# Binder design against an Algimonas response regulator

A phenylalanine sat on one helix of this site, with aliphatic and acidic side chains for neighbours. The target was a response regulator from Algimonas, possibly a single domain of it, and the binder was an 85-residue minibinder.

Target: MARVWSPLATGDIIMTEDAADLGNKRIRVLVVEDEPLIAFDLISEIESGNHDVVGQCATAAKAISLAETLKPDIIVMDIGLMGQADGLDAAREIRTRFGIGCIFVSATLDRVAPEQWHEIDPVALIRKPYRDDALDKAISRAVTG

Starting binder: DEDDDDLVVTEEDERRLERFMANPFGGVSPEERLLVEALLVRMLRSRNPRLRREARRIIRHYMEEKLRLQREAERRRRRRGGRGR

Predicted starting complex, target first:
């Protein structure tokens, strides 16, 4: 059953206590993607893996704001060409300020210097296009790691 | 029950999806693009696993075409400007 999409229903009240920790329950995911069809495909995939999408936004700036208010367990960031630098900066800020890691989904992962990846410390890097199970495996790895 | 027939993909819907698949960026009008998007979202939420798989196949095709065009545009920028991409 899909969760109610709001901060009050998902983040502040209930799920953390029942999960024991990140490792053995539904993971709360924030999706950052500016293309509606791609966003809905990501949401559908994440929810079919029995995790909760607690928010979605189209910009890196909004991702910082929503990370602060929703406090997701993990962020799936689909960094496109126009938002690539902003997405990296946002992931770094979110990691630094809130301790929340990002899974990056990108067609251009090789454009980012290794030093930038080290500082961001991403949970996973997924190159587009990707296999049906790649995202679920990355989310599951975040839970165990 | 208003959801007794779940999602019904009409012949008109199928033709629209076919045009979208043939050319995701120009095969349908902007108005038709909104209808395609709405239909695909409904298919993704369908209880029918065949409809869910079909929607994902169509969306993955769209993503592949988008990537192809982005790579093509990048190659043109390199030839024109030599800007180091």
């Amino acid at each position: 059953m899909a969760r109610v999409w709001s901060p009050l229903a998902t983040g502040d009240i209930i799920m953390t206590e029942d999960a024991a920790d990140l490792g053995n329950k539904r993971i709360r995911v924030l999706v950052v993607e500016d293309e509606p069809l791609i966003a809905f495909d990501l949401i559908s995939e994440i929810e079919s893996g029995n995790h909760d999408v607690v928010g979605q936004c189209a910009t890196a700036a909004k991702a910082i704001s929503l990370a602060e208010t929703l406090k997701p367990d993990i962020i799936v960031m689909d960094i496109g060409l126009m938002g690539q630098a902003d997405g990296l900066d946002a992931a770094r800020e979110i990691r630094t300020r809130f301790g929340i890691g990002c899974i990056f989904v990108s067609a251009t992962l090789d454009r980012v210097a290794p030093e930038q990846w080290h500082e961001i410390d991403p949970v996973a890097l997924i190159r587009k296009p990707y296999r049906d199970d790649a995202l679920d495996k990355a989310i599951s790895r975040a839970v165990t790691g | 029950d208003e959801d007794d027939d779940d999602l019904v993909v009409t012949e008109e819907d199928e033709r629209r999806l076919e045009r979208f698949m043939a050319n995701p960026f120009g095969g349908v009008s902007p108005e038709e693009r909104l209808l395609v998007e709405a239909l695909l979202v409904r298919m993704l939420r369908s209880r029918n696993p065949r409809l869910r798989r079909e929607a994902r196949r169509i969306i993955r095709h769209y993503m592949e075409e988008k990537l192809r065009l982005q790579r093509e545009a990048e190659r043109r920028r390199r030839r024109r400007g030599g800007r180091g991409r």

Every structure and binding change here was computed, not measured. Each trial modified the parent, meaning the best design so far.

## The contact faces of binder helices 2 and 3

The first trial combined L44->K and R45->F on helix 2. L44 had rested on target F40, while R45 had no steady partner. Against the parent, the pair lowered predicted affinity. Both newcomers touched F40 and K44 paired with target D41, but binder R56 and R60 lost salt bridges. The lysine may have competed with them.

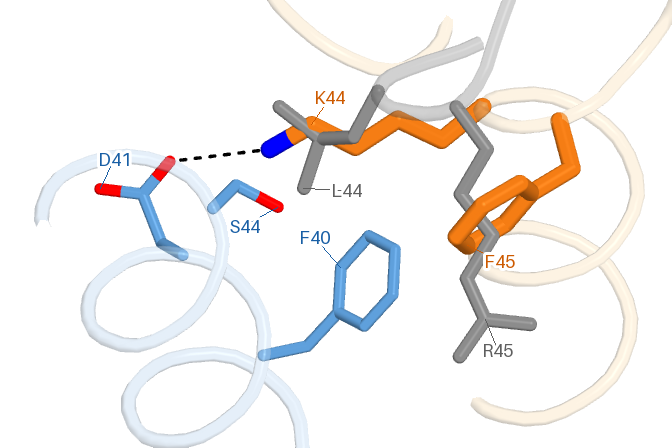
L44->K and R45->F near target F40, D41 and S44, with old side chains gray, new ones orange and target residues blue. Only one of the repeated predictions is pictured each time, with dashes for its possible hydrogen bonds; only those that persist from model to model count as bonds in the text.

On helix 3, M63->F replaced a contact with target I38, and E64->D a residue without lasting contacts. The predicted effect was much weaker binding. No reliable pose emerged, so crowding by the rigid ring was only a guess.

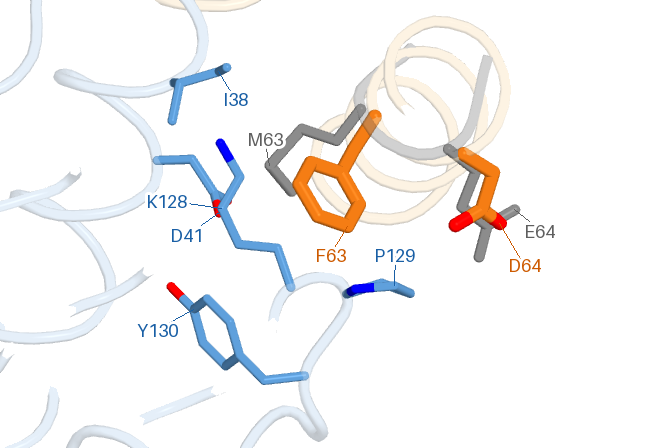
M63->F and E64->D overlaid on the parent's pose, near target I38, D41 and K128.

L44->I and K66->R changed residues touching target F40 and E35, respectively. The variant showed reduced predicted binding. Its placement was uncertain, leaving the cost of these conservative substitutions unexplained.

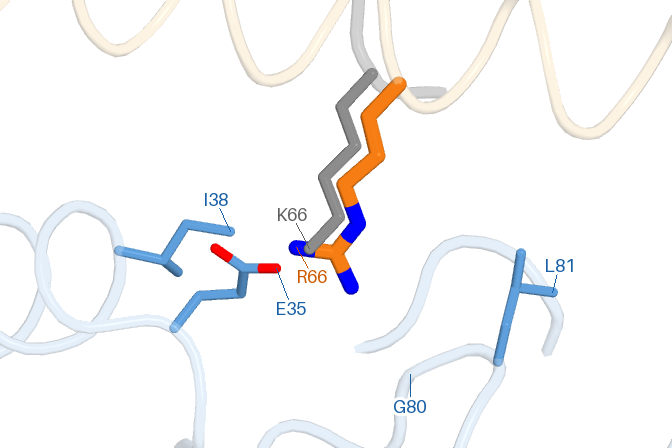
K66->R near target E35 and I38.

E37->W and L44->F put aromatics where the binder had met target L37 and F40. Afterwards, predicted affinity fell far below the parent's. The complex could not be modelled confidently; perhaps the rings needed too much room.

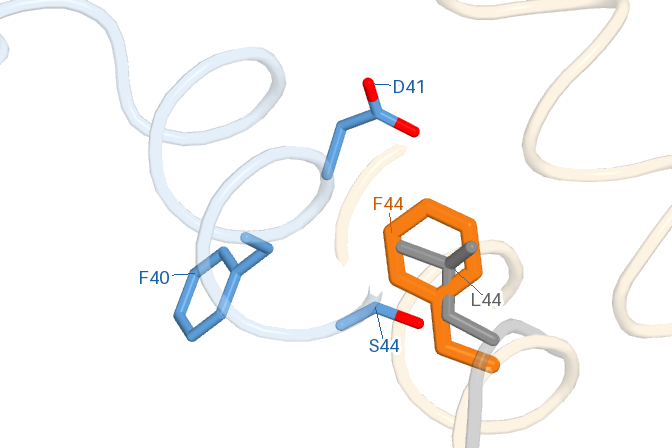
L44->F overlaid on the parent's pose, near target F40 and D41.

E37->H again changed the contact with target L37, while R77->E reversed a positive charge near target R111. Predicted binding deteriorated. Removing that repulsion did not carry the pair, and the doubtful pose could not show why.

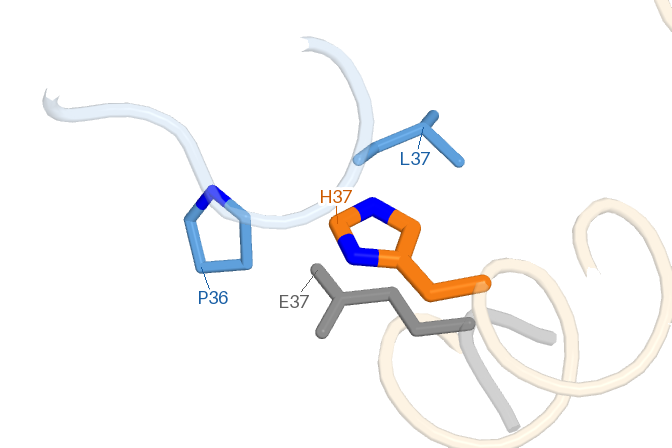
E37->H near target P36 and L37.

## The target's acidic patch and F40

R56->S and R60->A removed arginines that both bridged to target D41 and E45; R60 also reached D132 and the Y130 backbone. Relative to the parent, this sharply lowered predicted affinity. No trustworthy pose remained, plausibly because the acidic patch had lost its counter-charges.

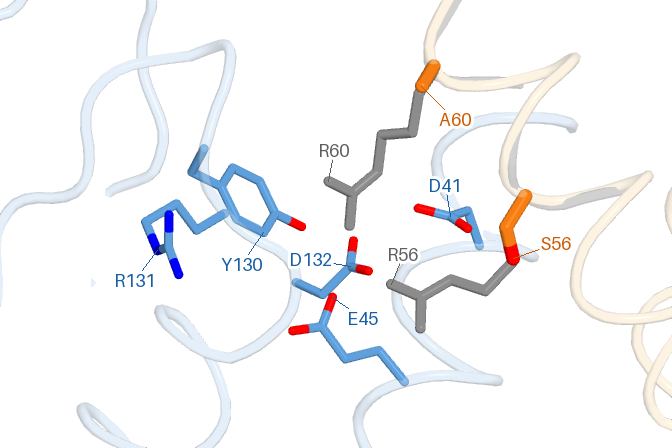
R56->S and R60->A overlaid on the parent's pose, near target D41, E45 and D132.

V41->M and L44->G changed residues that both leaned on target F40. The expected effect was much stronger binding, and both were carried forward. M41 spanned target P36 and F40. G44 only grazed F40, but binder R45 and I59 now reached the ring, and R60 settled against target D41, although R56 lost its bridge there. Longer reach at 41 and less bulk at 44 probably allowed a closer fit, though neither was tested alone.

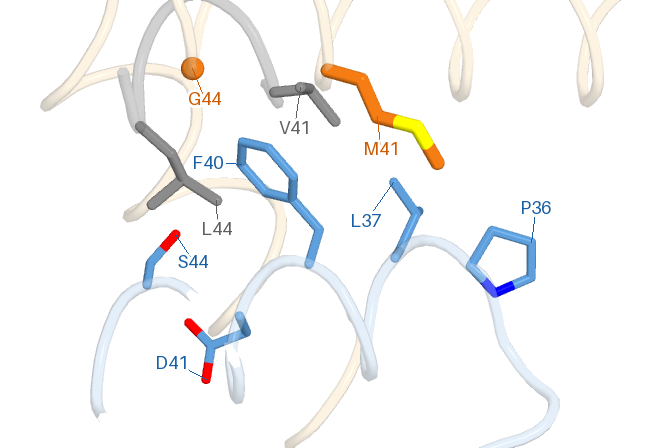
V41->M and L44->G near target P36, L37 and F40.

## Around target I38, E35 and L37

M63->F came with R78->E. M63 had lain against target I38 and D41, while R78 had no regular partner. The variant showed greatly reduced predicted binding. F63 touched target I38 and K128, E78 stayed free, and binder R60 lost its bridges to target E45 and D132. Since both F63 variants fared badly, the ring was the likelier cause, perhaps by displacing R60.

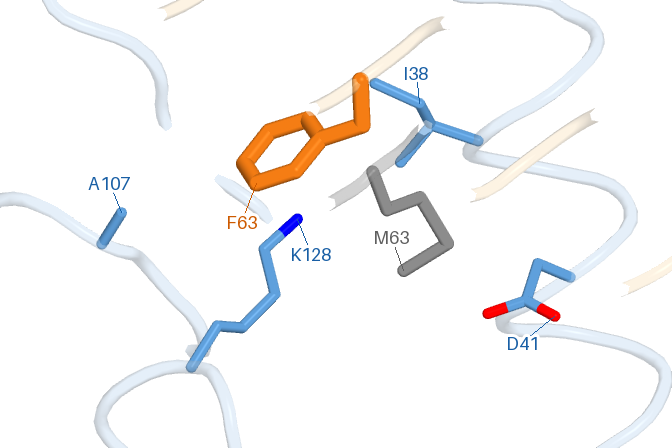
M63->F near target I38, D41 and K128.

K66->Y replaced the lysine paired with target E35, and Q70->Y a glutamine skimming target G80, L81 and A107. Predicted affinity ended up level with the parent's, and the parent stayed. Y66 lay on target E35 and I38, and Y70 on L81 and T108. Binder R33 took up a bridge to E35 and binder F20 reached target L37, which may have offset the lost lysine.

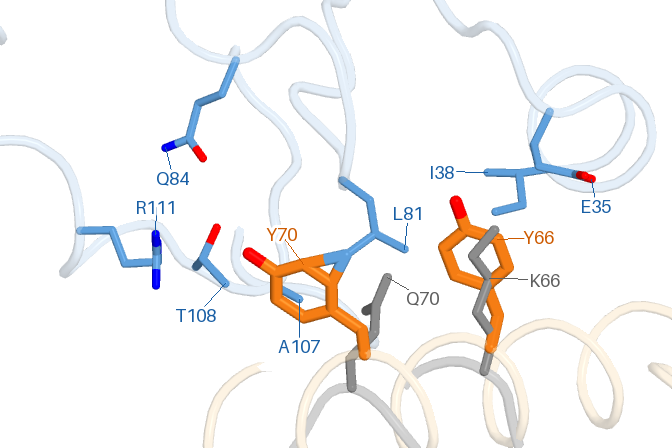
K66->Y and Q70->Y near target E35, I38, L81 and T108.

E37->H and I59->V altered residues touching target L37, with I59 also on F40. Predicted binding deteriorated badly. H37 reached target P36 and L37, but binder M41 lost P36, and V59 touched target L37 and D41 without F40. Thinner hydrophobic packing apparently outweighed binder R56 regaining its bridge to D41.

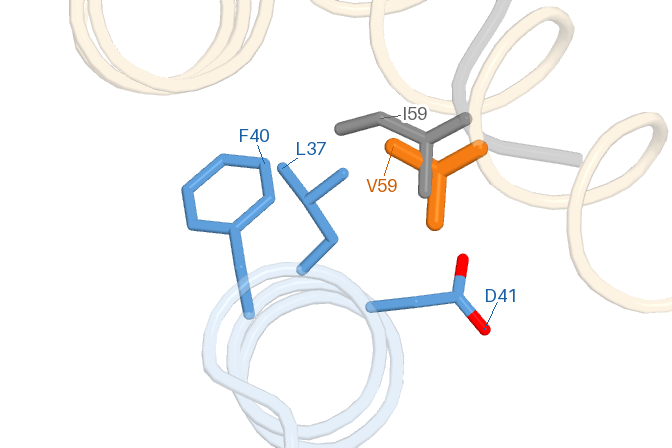
I59->V near target L37, F40 and D41.

R60->E reversed the charge facing target D41, E45 and D132, while Y62->F removed the hydroxyl bonded to target E35. Compared with the parent, the pair lowered predicted affinity. E60 held no stable contact, and F62 lay on target E35, L37 and I38 without the hydrogen bond. Either polar loss could have been responsible.

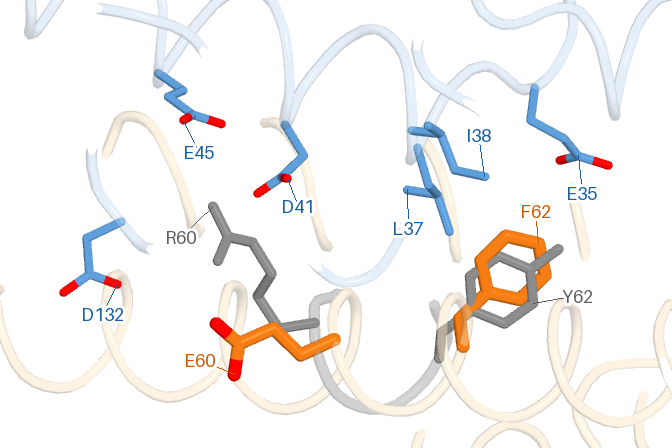
R60->E and Y62->F near target E35, D41, E45 and D132.

## The target's loops and central helix

E37->K changed the contact with target L37, and L67->I the one with target K128 and P129. The computed result was far weaker binding. With no dependable pose, neither the charge reversal nor the branched isoleucine could be singled out.

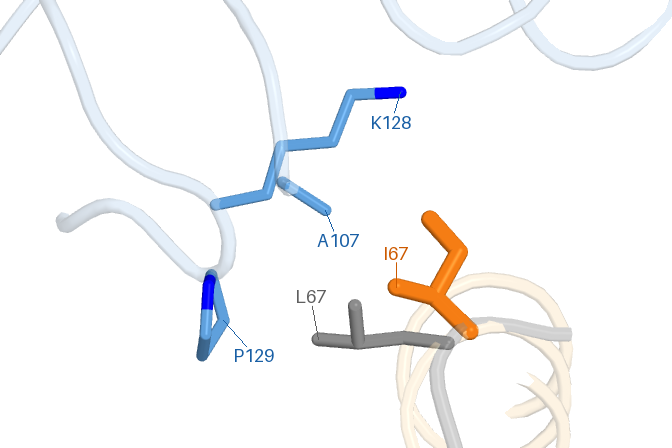
L67->I overlaid on the parent's pose, near target K128 and P129.

L67->K changed that same loop contact, while E74->N removed the acid paired with target R111. This variant showed reduced predicted binding. K67 merely brushed target K128 and P129, and N74 brushed T108 and R111. The missing salt bridge, or a positive charge near K128, could account for it.

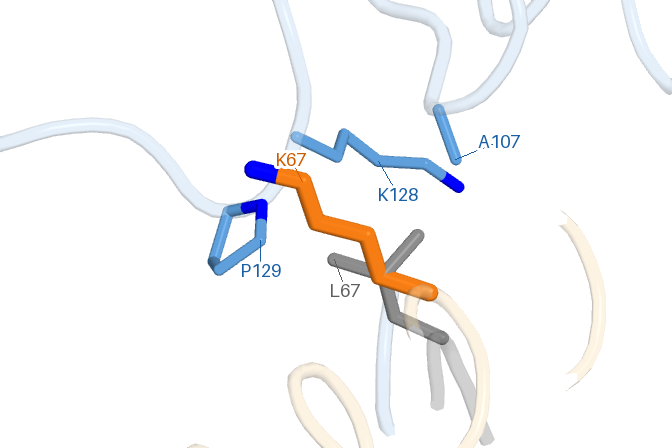
L67->K near target A107, K128 and P129.

E37->D shortened a side chain on target L37, and I59->E charged one lying on target L37 and F40. Predicted affinity dropped steeply from the parent's. The pose was unreliable, but an acid among hydrophobic residues, close to target D41, would probably be costly.

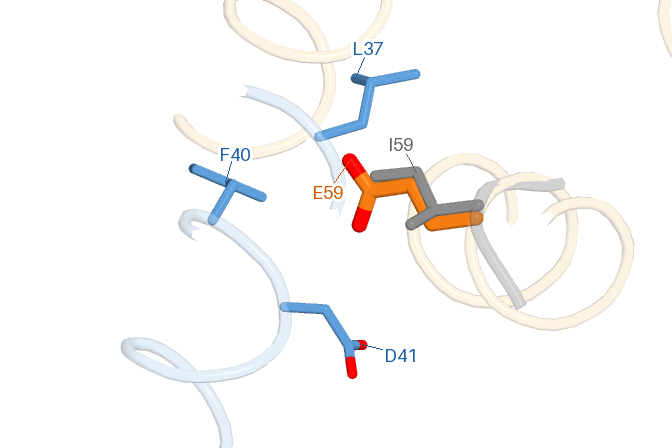
I59->E overlaid on the parent's pose, near target L37, F40 and D41.

G44->Y and I59->F added rings where glycine had grazed target F40 and isoleucine had met L37 and F40. Predicted binding worsened greatly. No convincing pose was found, consistent with limited room around F40.

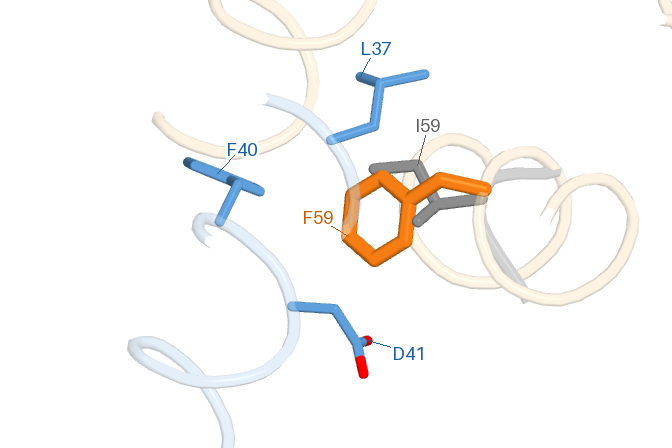
I59->F overlaid on the parent's pose, near target L37 and F40.

E37->I and E74->A replaced glutamates touching target L37 and R111, respectively. Against the parent, they lowered predicted affinity by a wide margin. I37 still met L37, whereas A74 lost touch with the target. The broken salt bridge was the visible cost, though isoleucine may have contributed.

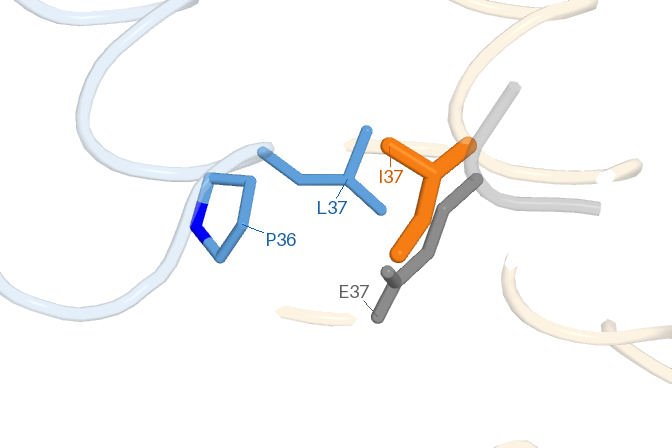
E37->I near target P36 and L37.

L40->Y enlarged a residue on target L37, and M41->S shrank the one spanning target P36 and F40. The predicted effect was much weaker binding. The pose was in doubt, but serine could hardly have matched methionine's hydrophobic reach.

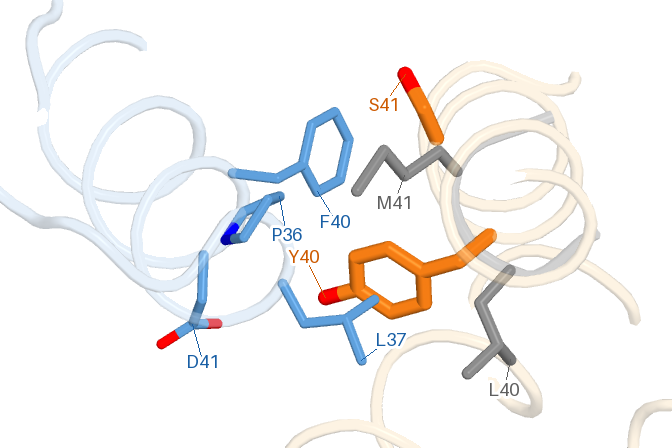
L40->Y and M41->S near target P36, L37 and F40.

R56->K changed the residue bridging target E45 and D132, and L67->A trimmed the one against target K128 and P129. The variant showed improved predicted binding and became the parent. K56 kept those bridges, and A67 only skirted the loop. Binder R60 regained a hydrogen bond to the target Y130 backbone, and binder E64 met P129. Alanine may have let the helix approach more closely, but its share could not be separated from lysine's.

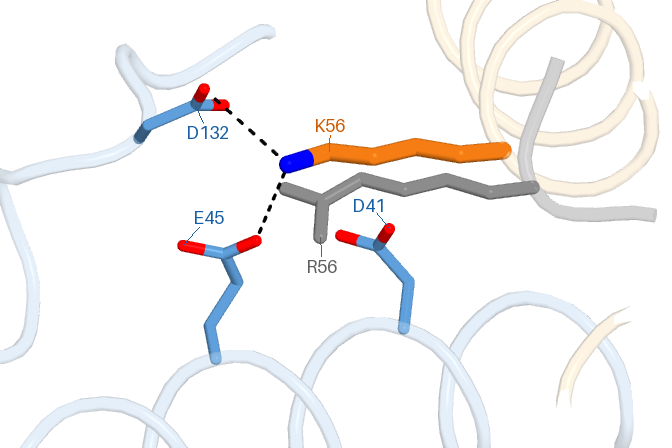
R56->K near target D41, E45 and D132.

## The edge at target R111

E74->D shortened the acid touching target T108 and R111, while R77->W removed the like charge beside R111. Predicted affinity matched the parent's, so neither was kept. D74 preserved the salt bridge and W77 lay against R111, but binder R78 lost a bridge to target D110. Gains and losses may have cancelled.

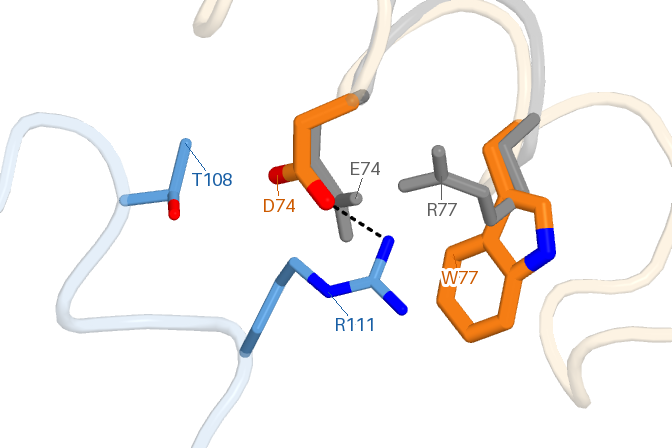
E74->D and R77->W near target T108 and R111.

## The whole interface

The best design carried V41->M, L44->G, R56->K and L67->A. It had a confidently modelled interface and far better predicted binding than the start.

Final binder: DEDDDDLVVTEEDERRLERFMANPFGGVSPEERLLVEALLMRMGRSRNPRLRREAKRIIRHYMEEKARLQREAERRRRRRGGRGR

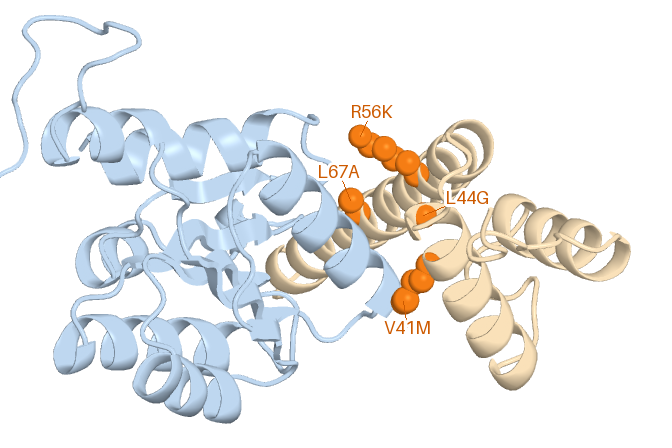
The final complex, with the target pale blue, the binder pale orange and changed side chains as orange spheres.

Substitutions always came in pairs, so individual preferences remained inferences. Over target P36, L37, I38 and F40, the predictions favored non-aromatic hydrophobic side chains: binder L40, M41, I59 and M63. They also favored small residues at binder 44 and 67, where G44 and A67 seemed to let neighbours reach the target.

Around that core, the predictions favored positive binder residues at 56 and 60 for target D41, E45 and D132, the binder Y62 hydroxyl for target E35, and an acid at binder 74 for target R111. Binder 66, 70 and 77 tolerated aromatics without a net gain.

The changes to avoid were rings at binder 44, 59 or 63, a shorter or charged residue at 59, and loss of the positive charge at 60 or the negative one at 74. Binder E37 also looked worth keeping, since every pair that replaced it lowered predicted affinity, although its contacts did not explain why.